Study questions on a designed minibinder and its target, a GGDEF domain-containing protein

The target is a GGDEF domain-containing protein from Streptomyces; the sequence used here may be one domain of it.
Target sequence: MGDSHTHGLAVLFFALRDFKAINTRFGHDAGDGVLVEVARRLGEAVRDGDTVARYGGDEFVVLADGLDAAGAHTAAVWMQDRIHLPIPLGDQTVRMHAGVGIAWAQCGTAPADILRAARGFSS
Starting binder, the first template: MTIKELRKLYEEMIKNPTKESKEKFAKELEKFLKEEGYDVTVKVSKDGKKIKVFFKDRKQYKDYFKFYLKHLPGVEIIK

Co-folded model of the target and the binder:
Amino acid sequence: MGDSHTHGLAVLFFALRDFKAINTRFGHDAGDGVLVEVARRLGEAVRDGDTVARYGGDEFVVLADGLDAAGAHTAAVWMQDRIHLPIPLGDQTVRMHAGVGIAWAQCGTAPADILRAARGFSS
Amino acid sequence: MTIKELRKLYEEMIKNPTKESKEKFAKELEKFLKEEGYDVTVKVSKDGKKIKVFFKDRKQYKDYFKFYLKHLPGVEIIK
């Protein structure tokens, strides 16, 4: 049996905490700017062959291939730290916190089920 | 079956999640993916609760995962 957690396809699900407050305080244009910057940082953080998707309003998914459990955790923390760096919004800055959930593609498990698991762990 | 028709079948399965509706969806999903070039088997789990997808290798599974994300409403592939 292949060991799906030794080196496999990790699904990292990021959810920005308190994103609604950014829209409320600074307006939707500012919120959109935050989302654009988070997307840019995640895109820079991944390697060729990895996937980054904006899953919804304040959620992102990373498909990271070839990581073991320790590697996936390290990547997740590093990406959280990148998201936490100050984000410029015009003449001011904000800091965002992201929850992250990790799940692995397992033999026979549909993407929808993997995403649901990772999303459940992220908040 | 087109991607639109497959999505409609999925929605019908979600609204009426019986073993029968899942098996109908699994059969059509397998056919669709094989026509798209995947080496895949799609089954309903023994307890009737889940759709299971068995790809030839991890590369095909990863390709399908990206395809799945690309076609979810509201999802945007960034990279």
Every structure and every binding effect described here is a computer's prediction, not a laboratory measurement.

Problem: I'm deciding whether to order the F65V + K66Q + I77N mutant of this binder. The first two changes are in helix 3, the third in the loop near the end of the chain. Is it predicted to bind the target better or worse than the template?

Solution: Worse; predicted binding drops by a large margin. The template's F65 lies against the target's V11, L63, P111, I114 and L115, while V65 reaches only L9 and L63. Q66 gains a hydrogen bond to the target's T51, and residue 77 only grazes the target before and after. The smaller side chain at 65 probably leaves a greasy patch poorly covered, but the three changes can't be separated. The template stays as it is.

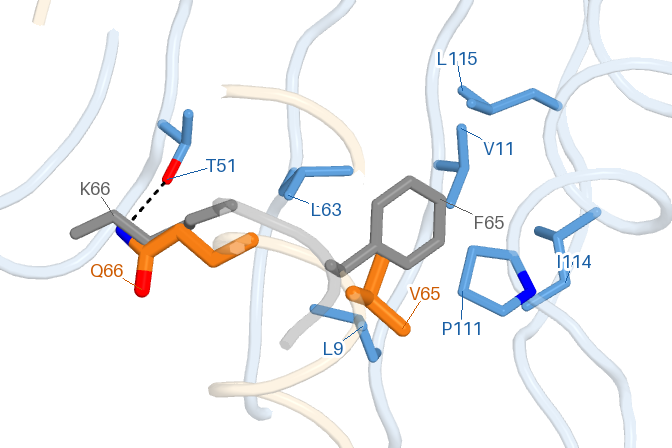
Close-up of F65V and K66Q with the target's L9, V11, T51, L63, P111, I114 and L115; the old side chains are gray, the new ones orange and the target's residues blue. These views use one predicted model apiece and draw its polar contacts as dashes; the discussion ignores those that don't recur across predictions.

Problem: Assume K50N + R58N + I78Y were introduced, at a loop, helix 3 and the final loop. Is binding to the target predicted to drop?

Solution: Yes, it is predicted to drop, and by a lot. K50 makes a salt bridge with the target's D113, and R58 makes one with D65 plus a side-chain hydrogen bond to the backbone of H7. Neither asparagine replaces these; each only brushes the target. Y78 keeps its backbone hydrogen bond with V52 but loses F60. Losing two positive charges beside acidic residues is a likely factor, though the mutant can't say which change matters most. The template is unchanged.

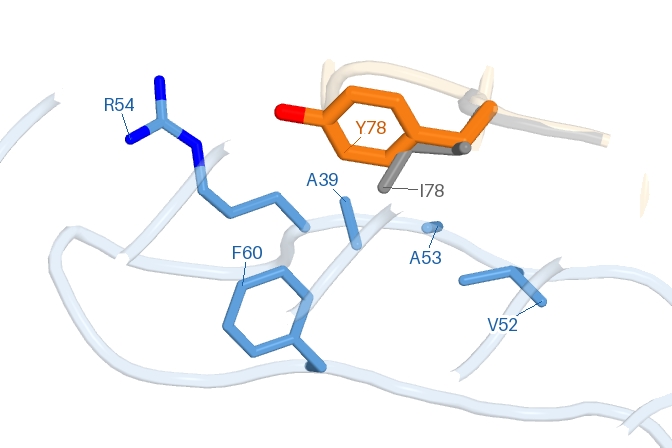
Close-up of I78Y with the target's A39, V52, A53, R54 and F60.

Problem: True or false: the Y64K mutant, changed at one position in helix 3, is predicted to bind the target less tightly than the template does.

Solution: True; it is predicted to bind far less tightly. In the template, Y64 rests against the target's P111. With K64 the prediction settles on no reliable placement, so no new contacts can be read. A plausible reason is that a charged lysine is a poor substitute for an aromatic ring against proline. The template keeps Y64.

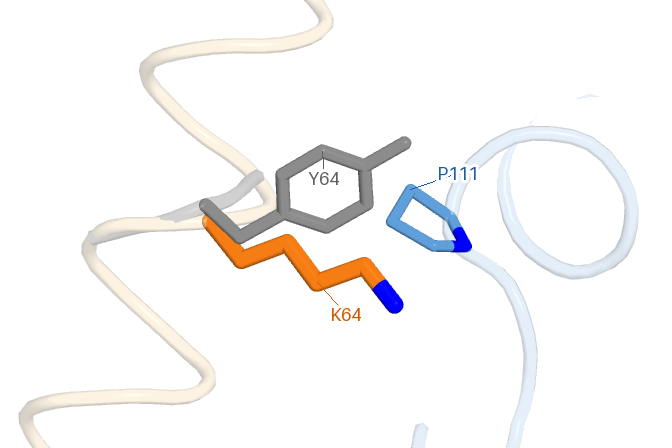
Close-up of Y64K with the target's P111.

Problem: Would the binder be predicted to bind better or worse after R58K, a change in helix 3?

Solution: Neither; predicted binding should be similar. That is surprising from the contacts alone. R58 has a salt bridge with the target's D65, a side-chain hydrogen bond to the backbone of H7, and packing against G8 and L9, whereas K58 merely skims T6 and H7. The contacts don't explain the even result, though lysine does keep the positive charge. With no gain, the template retains R58.

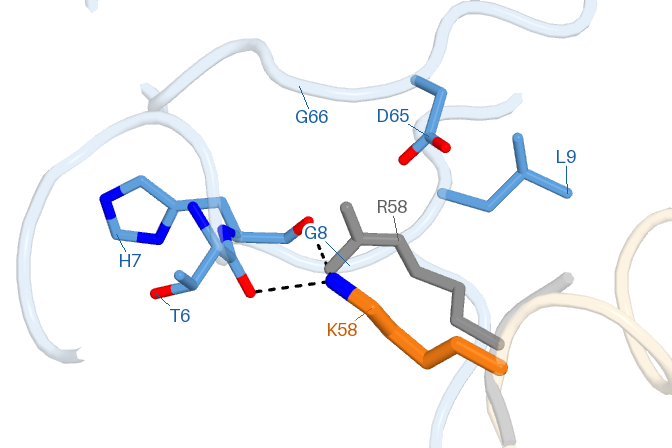
Close-up of R58K with the target's T6, H7, G8, L9, D65 and G66.

Problem: In terms of predicted binding, is the K50M + Y68I + I78T mutant an improvement or a regression over the template? The changes fall in a loop, helix 3 and the final loop.

Solution: A regression, and a large one by prediction. M50 loses the salt bridge with the target's D113. I68 keeps P111 but gives up A112 and L115. T78 still meets A39 and adds a side-chain hydrogen bond to the backbone of V52, yet it no longer lies against V52, R54 or F60. Lost charge and lost greasy surface may both contribute; the mutant doesn't apportion the blame. The template stands.

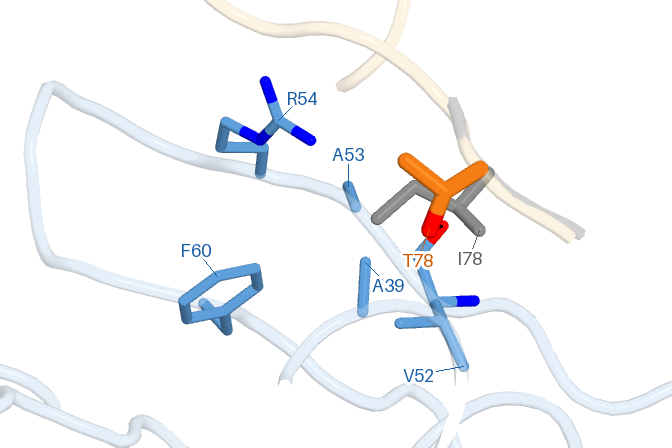
Close-up of I78T with the target's A39, V52, A53, R54 and F60.

Problem: I'm deciding whether to order the V75L mutant, changed in the loop after helix 3. Is it predicted to bind better or worse than the template?

Solution: Better; binding is predicted to improve. V75 touches only the target's Y55, while L75 lies against A53, R54 and Y55. The binder's L69 and L72 lose their own contact with Y55, but the longer greasy side chain probably more than makes up for it. V75L is carried forward, so the template now has L75.

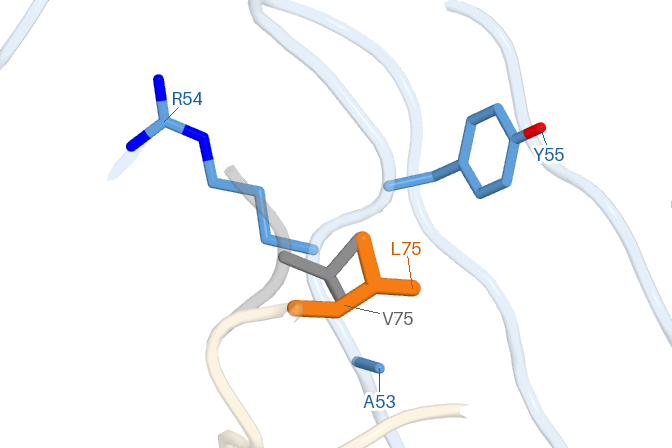
Close-up of V75L with the target's A53, R54 and Y55.

Problem: Assume K52E + F65M + L69M were introduced into the new template, one in strand 2 and two in helix 3. Is binding to the target predicted to drop?

Solution: Yes, a large drop is predicted. E52 only grazes the target's G108, which K52 had covered. M65 keeps L63 and P111 but loses V11, I114 and L115. M69 holds the same two partners as L69, namely L63 and L115. The clearest loss is at 65, where methionine probably fills the space less well than a ring, but the charge reversal at 52 could matter too. The template remains the V75L design.

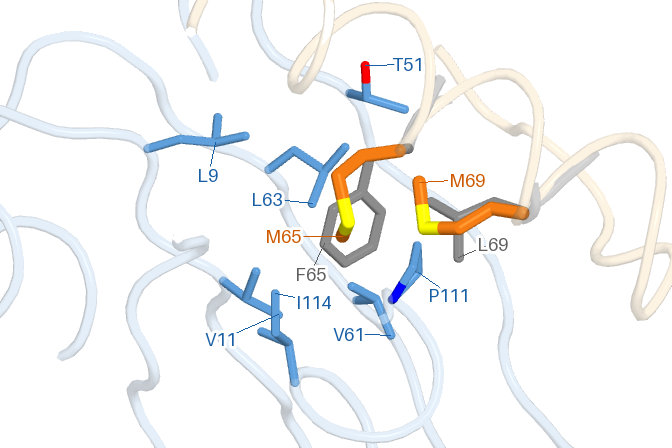
Close-up of F65M and L69M with the target's L9, V11, T51, V61, L63, P111 and I114.

Problem: True or false: the K66Q + I78Y + K79Y mutant, with one change in helix 3 and two in the final loop, is predicted to bind less tightly than the template.

Solution: True; it is predicted to bind far less tightly. In the template, K66 sits against the target's T51, I78 covers A39, V52, R54 and F60, and K79 lies against G43, V46 and V52. Residues 78 and 79 also share backbone hydrogen bonds with V52. The mutant has no trustworthy placement, so what replaces these contacts is unknown, as is which change does the harm. Nothing is carried forward.

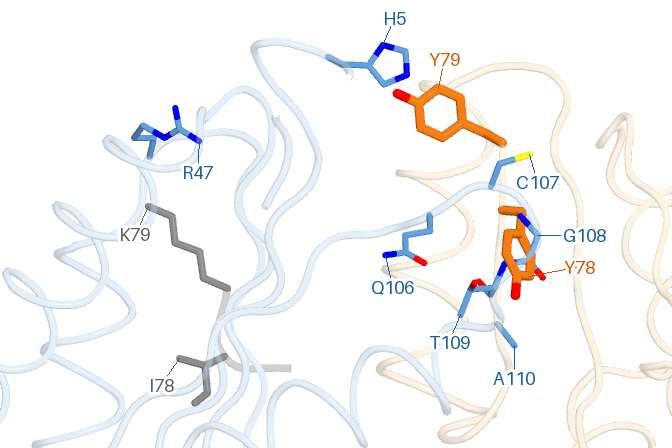
Close-up of I78Y and K79Y, laid onto the earlier design's pose, with the target's H5, R47, Q106, C107, G108, T109 and A110.

Problem: Would the binder be predicted to bind better or worse after V53P, a change in strand 2?

Solution: Neither; it is expected to bind about as well. P53 keeps the backbone hydrogen bond with the target's G108 and still meets A110, adding contact with G108 and T109. Since both side chains are small and nonpolar, an even result is reasonable. The template keeps V53.

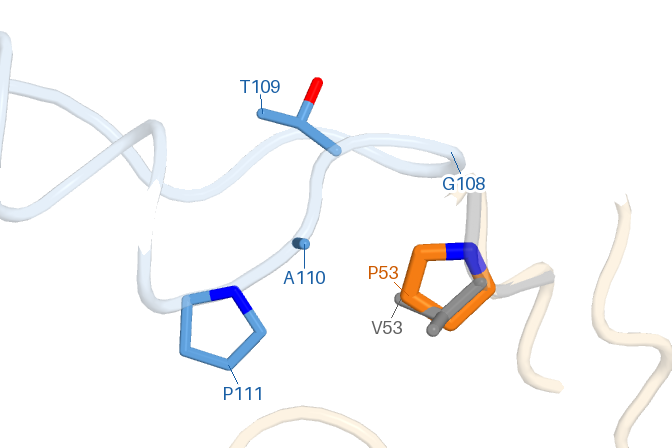
Close-up of V53P with the target's G108, T109, A110 and P111.

Problem: In terms of predicted binding, is the F54Y + R58Q + Y61S mutant an improvement or a regression over the template? The first change is in strand 2, the others in helix 3.

Solution: A regression, predicted to be large. Y54 keeps the target's G108 but loses C107. Q58 and S61 have no lasting contact at all, so the salt bridge from R58 to D65 goes, as do Y61's packing against L9 and A105 and its side-chain hydrogen bond to the backbone of T109. Because R58K alone is predicted to be harmless, the loss of the large tyrosine at 61 is a reasonable suspect, not a proven one. The template is kept.

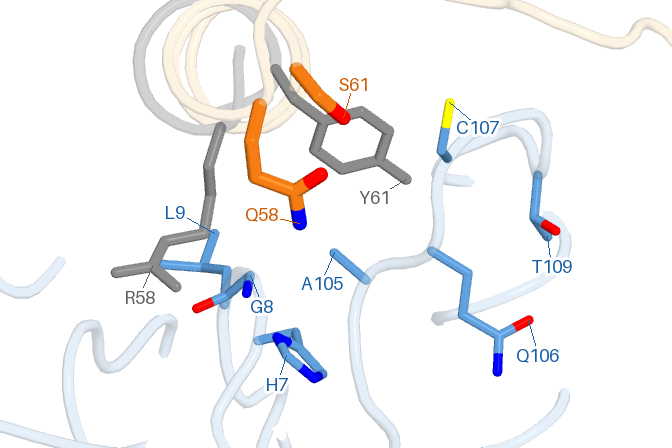
Close-up of R58Q and Y61S with the target's H7, G8, L9, A105, Q106, C107 and T109.

Problem: I'm deciding whether to order the K66R mutant, a single change in helix 3. Is it predicted to bind better or worse than the template?

Solution: Neither; it's predicted to be about the same. Both side chains lie against the target's T51, and R66 adds a hydrogen bond to it. The positive charge is preserved, and the extra bond seems to bring little by itself. The template keeps K66.

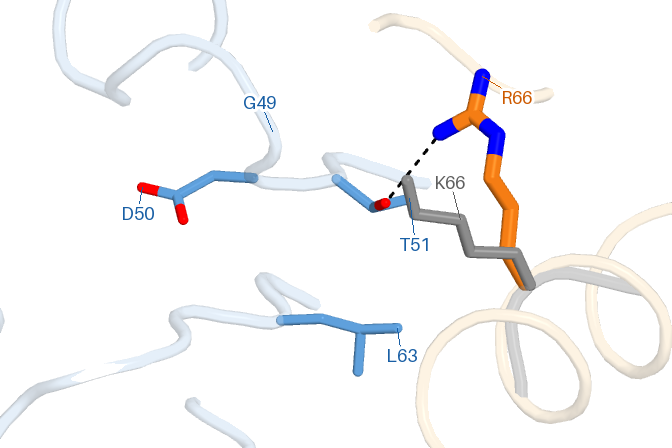
Close-up of K66R with the target's G49, D50, T51 and L63.

Problem: Assume I51Y were introduced in strand 2. Is binding to the target predicted to drop?

Solution: Yes, a drop is predicted. I51 only skims the target's G108, A110 and D113. Y51 settles against A110, but the binder's V53 loses that same residue, while K50 moves against D113. One contact is largely traded for another, so the bulkier ring may simply disturb its neighbors; the contacts don't settle it. The template keeps I51.

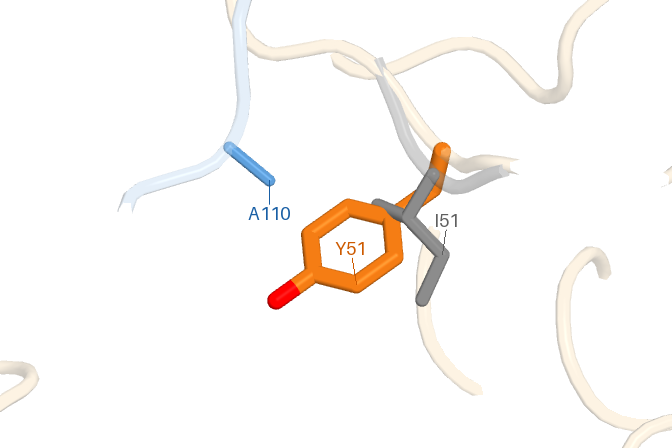
Close-up of I51Y with the target's A110.

Problem: True or false: the F65R mutant, changed in the middle of helix 3, is predicted to bind less tightly than the template.

Solution: True; predicted binding is far weaker. R65 meets the target's L9 and L63 and forms a hydrogen bond to T51, but V11, P111, I114 and L115 are lost, and the whole binder sits differently. A charged side chain is probably a poor match for this mostly greasy surface. The template keeps F65.

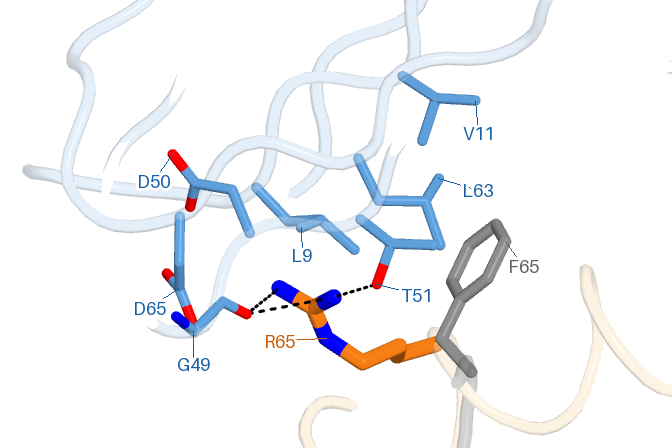
Close-up of F65R with the target's L9, V11, G49, D50, T51, L63 and D65.

Problem: Would the binder be predicted to bind better or worse after K50T, a single change in a loop?

Solution: Worse, apparently, and by a large predicted margin. The contacts offer little help: in the current template K50 only grazes the target's D113, and T50 does the same. What does change is charge, since threonine lacks the positive charge that suits an acidic neighbor. That is a tentative explanation for so large an effect. The template keeps K50.

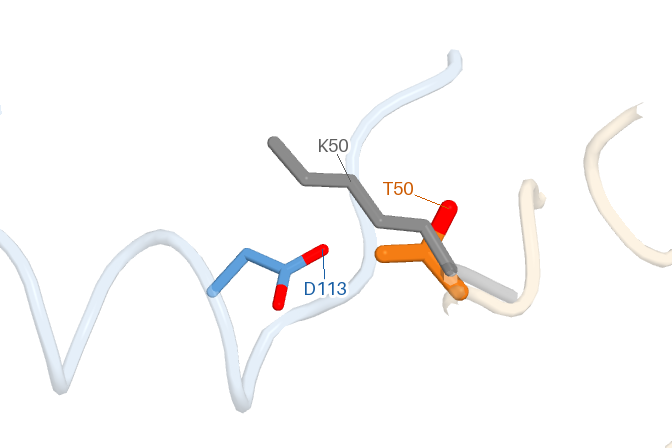
Close-up of K50T with the target's D113.

Problem: In terms of predicted binding, is the F65E mutant, again in helix 3, an improvement or a regression over the template?

Solution: A regression, and a large one by prediction. F65 covers the target's V11, L63, P111, I114 and L115; with E65 no dependable placement emerges. Negative charge is likely as unwelcome beside these greasy residues as positive charge is. The template still has F65.

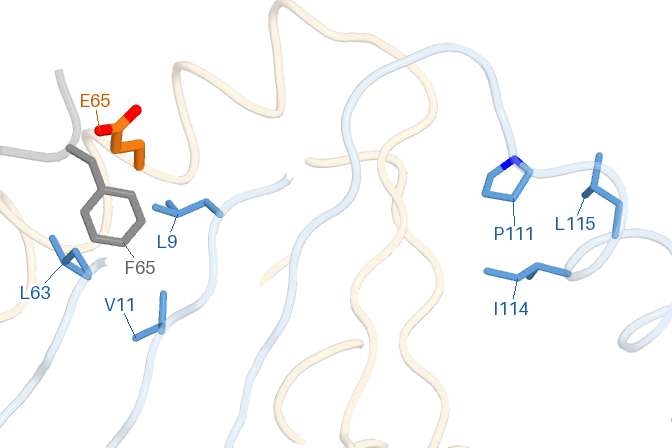
Close-up of F65E with the target's L9, V11, L63, P111, I114 and L115.

Problem: I'm deciding whether to order the K66R + Y68F + P73L mutant, with all three changes in helix 3. Is it predicted to bind better or worse than the template?

Solution: Better; binding is predicted to improve. R66 adds a hydrogen bond to the target's T51. F68 keeps all of Y68's partners, P111, A112 and L115, without the polar hydroxyl. L73 lightly touches Y55 and L115, where P73 had no steady contact. K66R alone is predicted to be neutral, so the gain probably needs Y68F, P73L or the combination. All three are carried forward, joining V75L in the template.

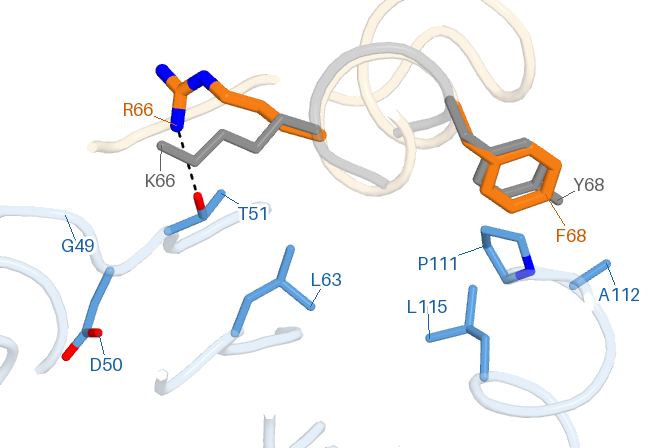
Close-up of K66R and Y68F with the target's G49, D50, T51, L63, P111, A112 and L115.

Problem: Assume F68V were introduced in helix 3 of this newest template. Is binding to the target predicted to drop?

Solution: Yes, it is predicted to drop. F68 lies against the target's P111, A112 and L115, and V68 retains only P111. Valine is greasy too, so size, or the ring itself, is the likely shortfall. The template keeps F68.

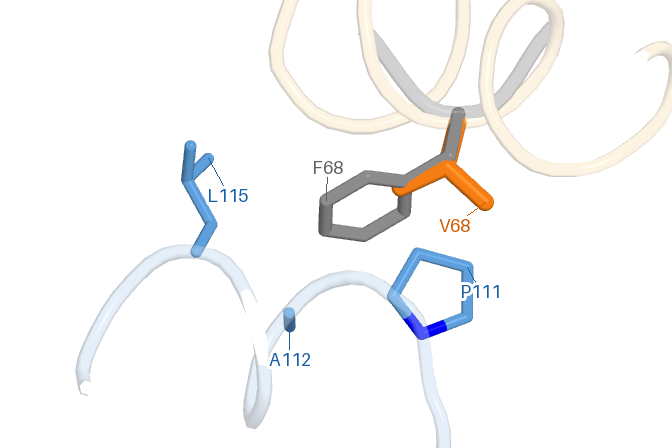
Close-up of F68V with the target's P111, A112 and L115.

Problem: True or false: the I51W + K52R + I78W mutant, with two changes in strand 2 and one in the final loop, is predicted to bind less tightly than the template.

Solution: True; it is predicted to bind far less tightly. W51 rests on the target's A110, and R52 adds a side-chain hydrogen bond to the backbone of G108. W78 gains V36 but loses F60. Elsewhere, the binder's F54 loses C107, R58 loses L9 and Y61 loses P111. The two bulky rings may push neighbors out of place, though the changes aren't separable. The template is unchanged.

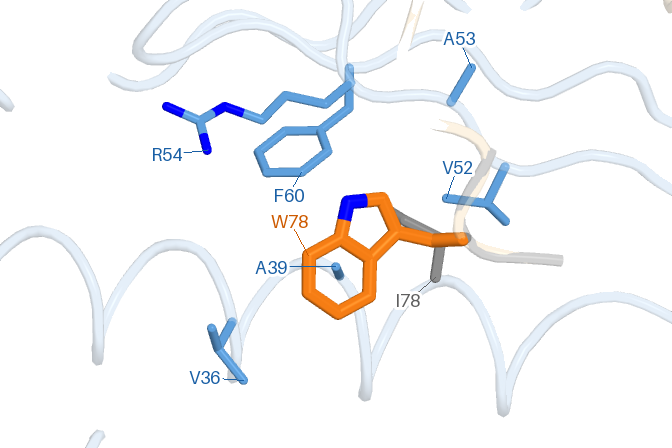
Close-up of I78W with the target's V36, A39, V52, A53, R54 and F60.

The best design overall is therefore the template carrying K66R, Y68F, P73L and V75L, predicted to bind far better than the starting binder.
Final binder sequence: MTIKELRKLYEEMIKNPTKESKEKFAKELEKFLKEEGYDVTVKVSKDGKKIKVFFKDRKQYKDYFRFFLKHLLGLEIIK

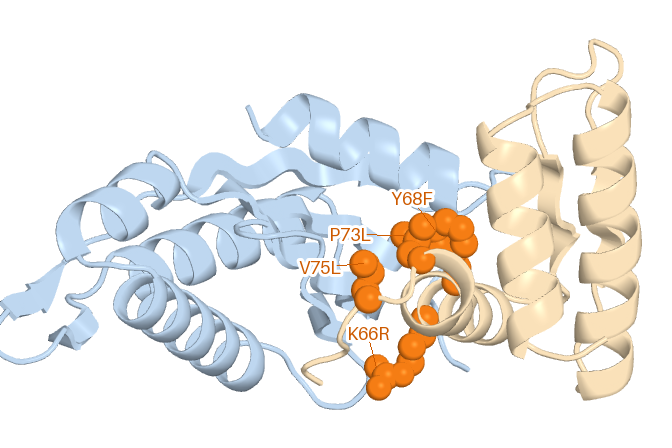
The whole final complex, target pale blue and binder pale orange, with the side chains that differ from the start as orange spheres.

What does this target want from a binder? The predictions favor a helix that presents large, greasy side chains to the target's V11, L63, P111, I114 and L115. Position 65 wants phenylalanine: arginine or glutamate alone is predicted to be very costly, and valine and methionine appear only in mutants that fall far behind. Position 64 wants its tyrosine against P111, not lysine. Position 68 wants an aromatic ring, since valine is predicted to be weaker than phenylalanine. In the loop beyond, leucine at 75 is favored over valine beside A53 and Y55.

Around this core, lysine at 50 suits the neighborhood of the acidic D113, and threonine there is predicted to be very costly. Isoleucine at 51 is favored over tyrosine. Isoleucine at 78 looks worth keeping against A39, V52 and F60, but its replacements were only tried alongside other changes, so that advice is tentative, as is keeping tyrosine at 61. Some positions appear forgiving: lysine or arginine at 58 and 66, and valine or proline at 53. Above all, the predictions advise against putting charge into the greasy helix face, shrinking its rings, or removing the positive charge at 50.